Interviewer: The target here is kynurenine formamidase from Araneidae, the orb-weaver spiders, possibly just one domain of it. Its sequence is: MDAPCHFAKGRWSVDQIPLDHLIAPAAVVDIKSRAEEDRDALVQVDDLENWEMLSGEKLDGHIVMIRSGWGNRWRDREAFIGTADNDTSKFHFPGVSKEAAKWLADNRDVYGVATETVSLDNGPSQDLIAHRTLLEKNIYGLENVANMEQIPLYGATLYVMPMKIGSASGAPTRIIATFPKILFAKEGRGVTERSLREIIIFNK
The binder is a 74-residue minibinder, and its starting sequence is: MTEEEFQIAKLMRENIDEFSELARVYGVNQKVIDLIRSMAASDDSDEEFAERFLAIPGGRNLLRGLYDKYPKDQ

Folding the sequences together gives this model.
């Protein structure tokens, strides 16, 4: 977890994040199809607005999860970062656009943003504008997240469990998602049960 | 539209009550569910239905998202 104070002085450290921001509904914003065609794909404002239209809910009070399909690449450095070496000018991976980050920060009370990639900003970014924009509004970041494909676009609740370290700008974090699973009974009625999944964060 | 997307849309139309309940449980907007049901009940061909569904803003992701959670064993 990147606490808001990681990029914004005077903002929340890990221990200052309210518990009701750590247990919240997930909004899974899926850009996988674009990311398959463009490894530098960016979340746009339209992606956020489409999520709201299809759910009938505003993103307020949600943890926004960016699903790019990158979580399955982490064991292959070249596939995950875009390069096998340490040259940051060769970084290629999806991220959040400046416009989408600003839209979230200015127009919604979102609690956190999670990405499957190593950064909230895309690989070519050098100014970290998505980080700075979001964290200045006390919106925490979750990076290197895996297993996002296991949760639904709507209807999941996240339990984000950072180690509570005083004044920390970041912490090791465990994430659990819960969501309904539907089984259609042979006798013609749907049955729901609760599924639980662990979201894996690959530590830096 | 891909062949896979067409086949998923056709499956959804053929099982509209189950997909509608899946969408409702997962918190899809009821107005969107009502629209999809109206489209499924129309005189459209399966291809026309699939094209109209994918023309919904975010419809491609919605189709995939519902299919990924739809029970596939018979």
């Amino acid at each position: 977890m990147d606490a808001p104070c990681h990029f914004a002085k005077g903002r929340w450290s890990v221990d200052q994040i309210p518990l009701d921001h750590l247990i919240a509904p997930a909004a899974v914003v899926d850009i996988k199809s674009r990311a398959e065609e463009d490894r530098d794909a960016l979340v746009q404002v339209d992606d956020l607005e489409n999520w709201e239209m299809l759910s009938g809910e505003k993103l307020d009070g949600h943890i926004v999860m960016i699903r790019s399909g990158w979580g399955n690449r982490w064991r292959d450095r070249e596939a995950f970062i875009g390069t096998a070496d340490n040259d940051t000018s060769k970084f290629h991976f999806p991220g959040v656009s400046k416009e989408a980050a600003k839209w979230l920060a200015d127009n919604r009370d979102v609690y956190g943003v999670a990405t499957e990639t190593v950064s909230l900003d895309n690989g070519p970014s050098q100014d970290l504008i998505a980080h700075r924009t979001l964290l200045e509004k006390n919106i925490y970041g979750l990076e290197n997240v895996a297993n996002m494909e296991q949760i639904p676009l709507y209807g999941a609740t996240l339990y984000v469990m950072p180690m509570k370290i005083g004044s920390a700008s970041g912490a090791p974090t465990r994430i659990i998602a819960t969501f309904p699973k539907i089984l259609f009974a042979k006798e013609g009625r749907g049955v729901t049960e609760r599924s639980l999944r662990e979201i894996i964060i690959f530590n830096k | 539209m891909t062949e896979e997307e067409f086949q998923i849309a056709k499956l959804m139309r053929e099982n509209i009550d189950e997909f509608s309940e899946l969408a409702r449980v997962y918190g899809v907007n009821q107005k969107v569910i009502d629209l999809i049901r109206s489209m499924a009940a129309s005189d459209d061909s399966d291809e026309e239905f699939a094209e109209r569904f994918l023309a919904i803003p975010g419809g491609r992701n919605l189709l995939r998202g519902l299919y990924d959670k739809y029970p596939k064993d018979q």
Where does the one sit on the other?

Designer: All structures and binding outcomes discussed here are computed; none has been measured. In the model, the binder's helix 2 lies along a target strand running from P180 to F184: E18 meets F184, L22 meets I182, and V25 meets both P180 and I182. Y26 reaches P152 and P180, its side chain H-bonds to the backbone of P180, and its own backbone bonds with that of G155. Beyond the helix, the binder's N29 holds the target's M53–G56 stretch, while P57 and L62 cover M53 and L54. On helix 5, N61 bonds to the backbone of D30 and K69 to that of Q150. Y70 and P71 close over F184.

Interviewer: Round one is E18W/L22W, two mutations on helix 2. Does this pair make a weaker binder of the target?

Designer: Yes, a much weaker one, by prediction. W18 still touches the target's F184 and W22 still touches I182, so the direct contacts survive. Y26 even picks up Y154 and F179, but N29 loses S55. Perhaps two bulky rings disturb the fit nearby; the contacts alone don't account for so large a drop. The starting design remains the current lead.

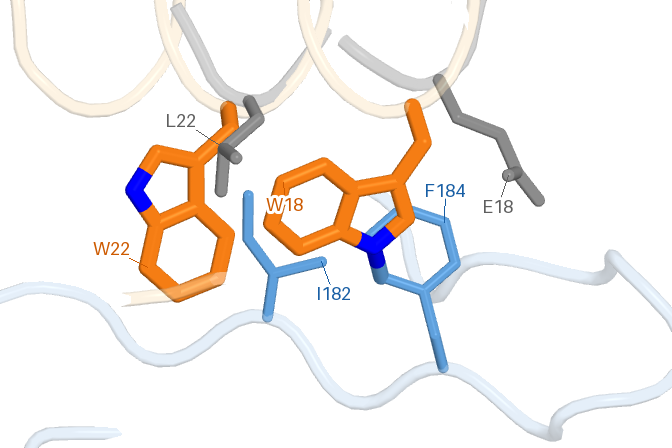
E18W/L22W beside target residues I182 and F184, with the old side chains in gray, the new ones in orange and the target in blue. Throughout, dashed lines are the polar contacts of just the one model drawn; the discussion ignores those that don't recur across predictions.

Interviewer: Next, L22V on helix 2 with G58D in the loop before helix 5. Stronger, weaker or no change?

Designer: Stronger, by prediction. L22 touched only I182 on the target; the smaller V22 touches I182 and F184. G58 had only grazed N50 and L54, whereas D58 rests against L54. Y26 and P71 also gain I182, though K69 loses I151. A slimmer side chain may let the helix sit better on the strand, but the two mutations aren't separated. Both carry forward in the new current lead.

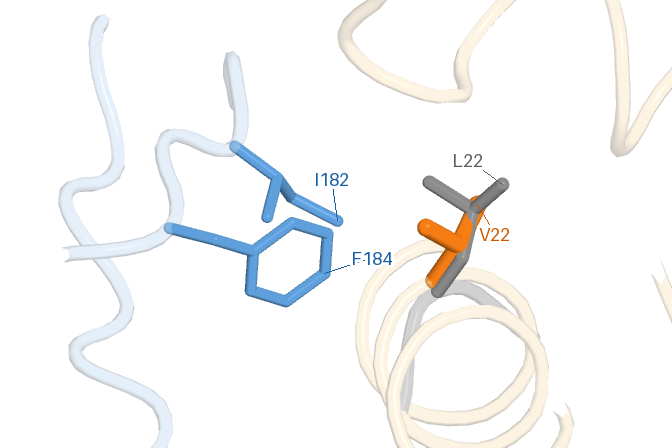
L22V beside target residues I182 and F184.

Interviewer: Now assume E18L/I56L, on helix 2 and in the loop before P57. Is binding predicted to drop?

Designer: Yes, and by a lot. E18 lies against the target's F184, while I56 only brushes L54. The model can't place this variant reliably, so its new contacts are unknown. Leucine removes the charge at 18, which may matter, but no contact shows why. The current lead stands.

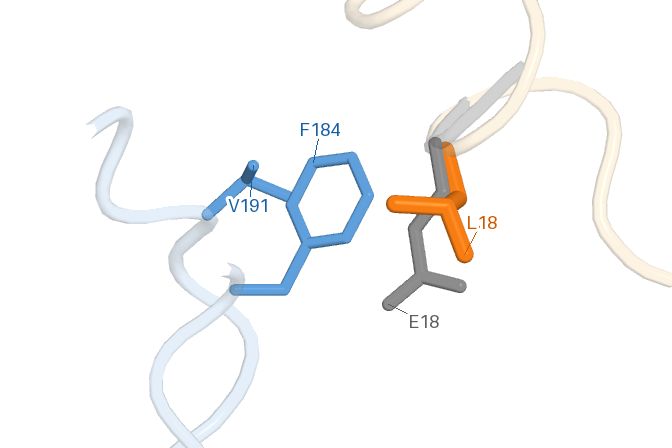
E18L laid onto the earlier design's pose, beside target residues F184 and V191.

Interviewer: E21M/Q74L changes helix 2 and the last residue of the chain. Is it expected to keep, gain or lose binding?

Designer: To lose some. E21 packs against the target's F184 but sits near E193, a like charge. M21 removes that clash of charges, yet it moves to G190 and gives up F184, and V22 loses F184 too. L74 merely skims F184 and K186. The likely cost is the weakened hold on F184. Neither mutation is kept.

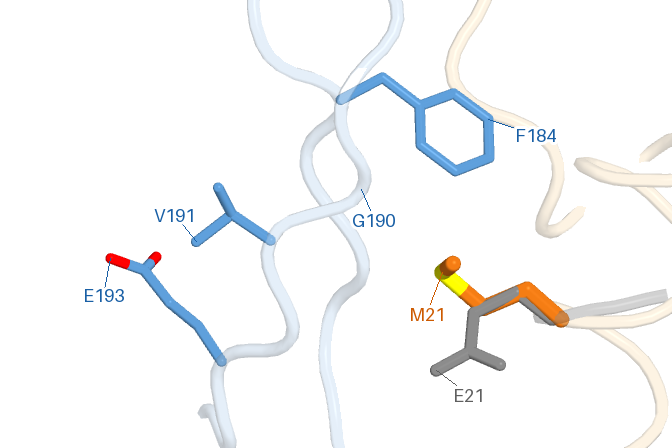
E21M beside target residues F184, G190, V191 and E193.

Interviewer: Here is a statement to test: E18V/Q74Y would impair recognition of the target. True?

Designer: True, according to the prediction. V18 still meets the target's F184, and Y74 only skims L183 and F184, where Q74 had skimmed K186. The losses are next door: Y26 and P71 let go of I182, and Y70 lets go of F184. Those lost hydrophobic contacts probably explain the decline, though not which mutation causes it. The current lead is unchanged.

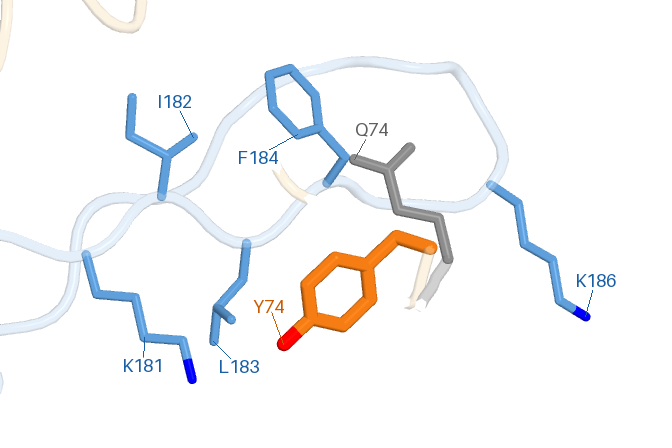
Q74Y beside target residues K181, I182, L183, F184 and K186.

Interviewer: What verdict for N61D/Y70A, at helix 5 and the loop after it?

Designer: Unfavourable; predicted binding falls sharply. The side chain of N61 bonds to the backbone of the target's D30 and packs against that residue, while Y70 covers F184. The variant has no trustworthy pose. Still, D61 would bring a negative charge up to an acidic residue, and A70 would give up an aromatic ring, so either could hurt. Both are dropped.

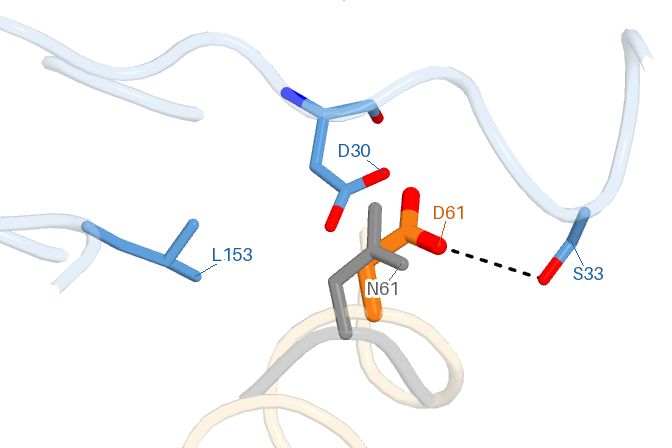
N61D beside target residues D30, S33 and L153.

Interviewer: Another at N61: N29G/N61F, with N29 in the loop after helix 2. A weaker binder or not?

Designer: Much weaker, by prediction. N29's side chain bonds to the backbone of the target's M53, its backbone bonds with that of L54, and it packs on L54, S55 and G56. N61 holds D30 as before. The modelled pose is too uncertain to read, but neither glycine nor phenylalanine has a side chain that can replace asparagine's H-bond. The current lead keeps both asparagines.

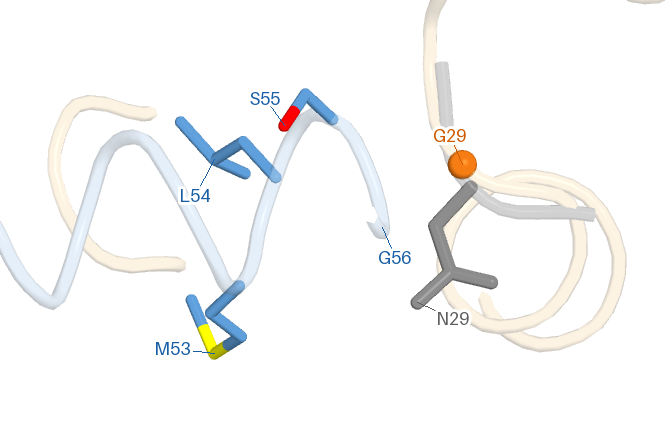
N29G beside target residues M53, L54, S55 and G56.

Interviewer: Sort Y26L/N29M: stronger, weaker or no change?

Designer: Weaker, and by a wide margin in the prediction. Y26 packs on the target's P152, P180 and I182 and bonds to the backbones of G155 and P180; N29 grips M53 and L54. No dependable pose comes out for the variant. Leucine and methionine are greasy enough to pack, but neither side chain can supply the lost H-bonds, a plausible reason for the fall. Neither is adopted.

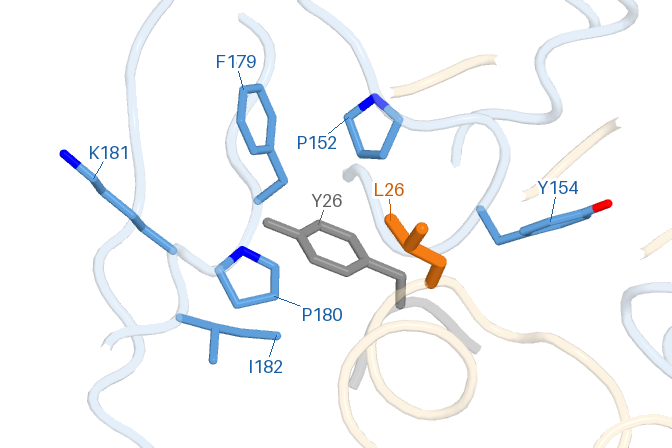
Y26L laid onto the earlier design's pose, beside target residues P152, Y154, F179, P180, K181 and I182.

Interviewer: Suppose E21D/P57K is introduced. Does predicted binding drop?

Designer: Yes, heavily. E21 packs on the target's F184, and P57 on M53. Aspartate keeps the charge but is shorter, so it may reach F184 less well; lysine puts a charge where a compact, greasy residue faced M53. With no reliable pose, that is only inference. The current lead holds.

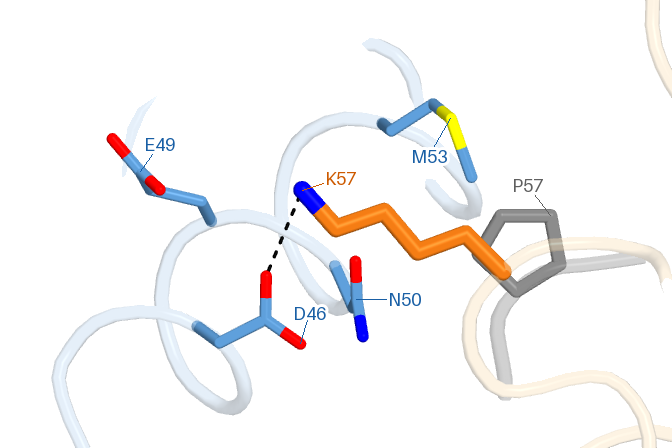
P57K beside target residues D46, E49, N50 and M53.

Interviewer: Y26A/P71V returns to Y26 and adds the loop after helix 5. Would it keep, gain or lose binding?

Designer: It is expected to lose a great deal. Y26 has the packing and H-bonds already described, and P71 touches the target's I182 and F184. Again, the variant can't be placed with confidence. Alanine removes both the ring and the hydroxyl, probably a serious loss; valine at 71 stays greasy, so its share is harder to guess. Y26 and P71 stay.

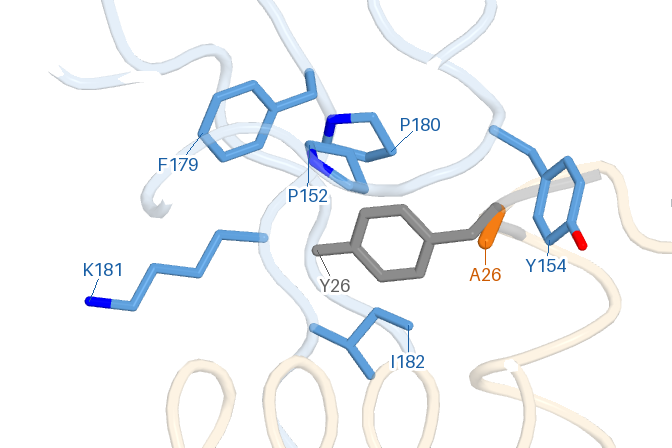
Y26A laid onto the earlier design's pose, beside target residues P152, Y154, F179, P180, K181 and I182.

Interviewer: True or false: V25N/D58S would impair recognition?

Designer: True, by prediction. V25 packs on the target's P180, I182 and E193; N25 keeps only I182. S58 trades D58's contact with L54 for an H-bond to N50. Meanwhile Y26 loses its bonds to G155 and P180, and its backbone pairs with L153 and Y154 instead. A polar side chain probably suits this greasy patch poorly, though the pair can't be split. V25 and D58 remain.

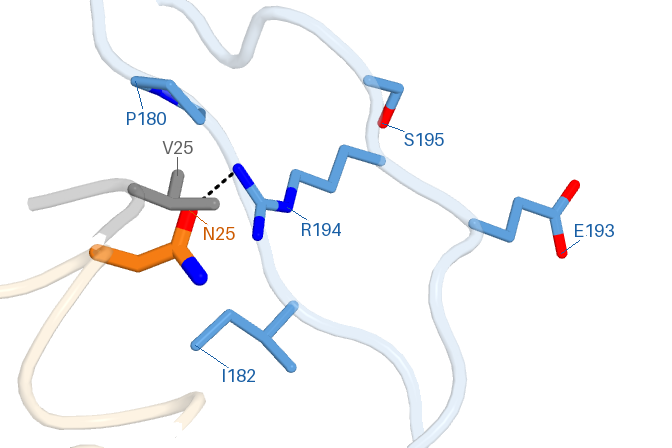
V25N beside target residues P180, I182, E193, R194 and S195.

Interviewer: What is the verdict on P57A/L62E, at the loop and helix 5?

Designer: Unfavourable, with a large predicted loss. P57 covers the target's M53 and L62 covers L54. The variant's pose is unreliable, but alanine offers less surface and glutamate sets a charge against a greasy leucine, so both plausibly cost packing. The current lead is untouched.

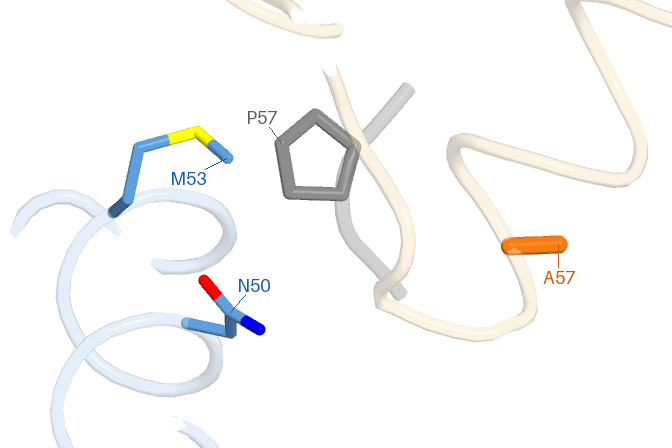
P57A laid onto the earlier design's pose, beside target residues N50 and M53.

Interviewer: V28F/L62V keeps both positions greasy. Is the binder weaker for it?

Designer: Far weaker, by prediction. F28 still packs on the target's Y154, and V62 still packs on L54. What goes is Y26's backbone bond with G155 and N29's contact with S55. The altered sizes may shift the neighbours, but these contacts only partly explain the size of the loss. Neither mutation is retained.

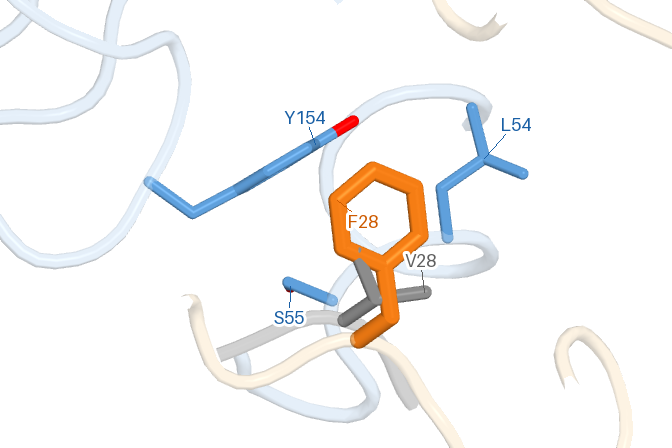
V28F beside target residues L54, S55 and Y154.

Interviewer: T2S/G65F pairs a residue near the start of the chain with one on helix 5. Which bin?

Designer: Stronger, by prediction. T2 has no steady contact with the target, and nor does S2. G65 had none either, but F65 packs on P152, L153 and Y154. K69 loses its bond to the backbone of Q150 in exchange. The new aromatic packing is the likeliest source of the gain, though T2S isn't tested apart from it. Both join L22V and G58D in the current lead.

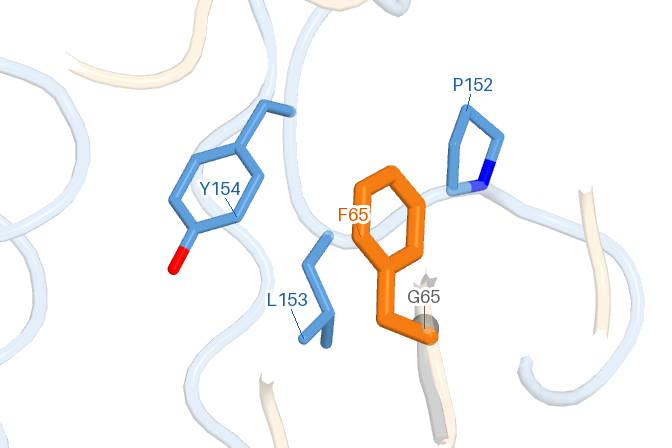
G65F beside target residues P152, L153 and Y154.

Interviewer: Assume Y26W/K69L. Does binding drop?

Designer: Yes, predicted to drop a long way. W26 touches more of the target than Y26 did, adding Y154, G155, F179 and I182 to P152 and P180, but both of Y26's H-bonds disappear. L69 loses K69's contact with P152, V25 loses P180, and N29 loses L54 and S55. Extra packing apparently doesn't repay those losses. The current lead stays.

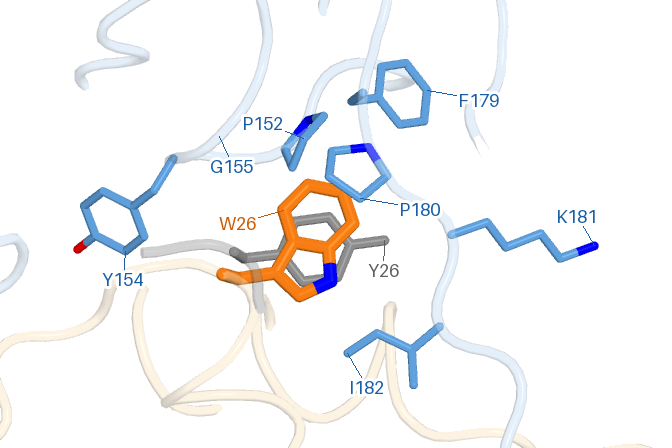
Y26W beside target residues P152, Y154, G155, F179, P180, K181 and I182.

Interviewer: So which design ends up best?

Designer: The one carrying T2S, L22V, G58D and G65F, predicted to bind far better than the start, with a confidently modelled interface. Its sequence is: MSEEEFQIAKLMRENIDEFSEVARVYGVNQKVIDLIRSMAASDDSDEEFAERFLAIPDGRNLLRFLYDKYPKDQ

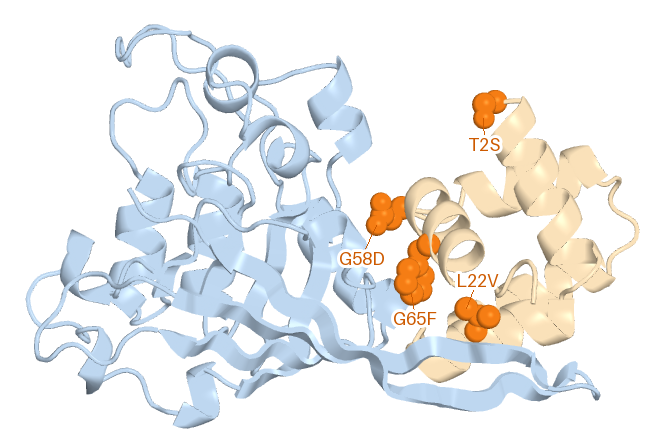
The whole final complex, with the target in pale blue, the binder in pale orange and the side chains that differ from the start as orange spheres.

Interviewer: What does this target want from a binder?

Designer: The predictions favor a greasy, well-fitted helix against P180, I182 and F184: valine at 22 and 25, with Y70 and P71 closing over the end. At 26 they favor tyrosine, which both packs and H-bonds; leucine, alanine and tryptophan all appear in heavily losing pairs. Asparagine looks best at 29 and 61, where its side chain meets target backbone. P57 and L62 suit M53 and L54, and an aromatic at 65 suits the P152–Y154 loop. E18 and E21 are best left alone, though the contacts don't fully say why.

Avoid charge against the greasy patches, a negative charge beside D30, and bulk that costs Y26 or N29 their bonds. Because every round changes two positions at once, each of these lessons is a well-supported suspicion rather than an isolated effect.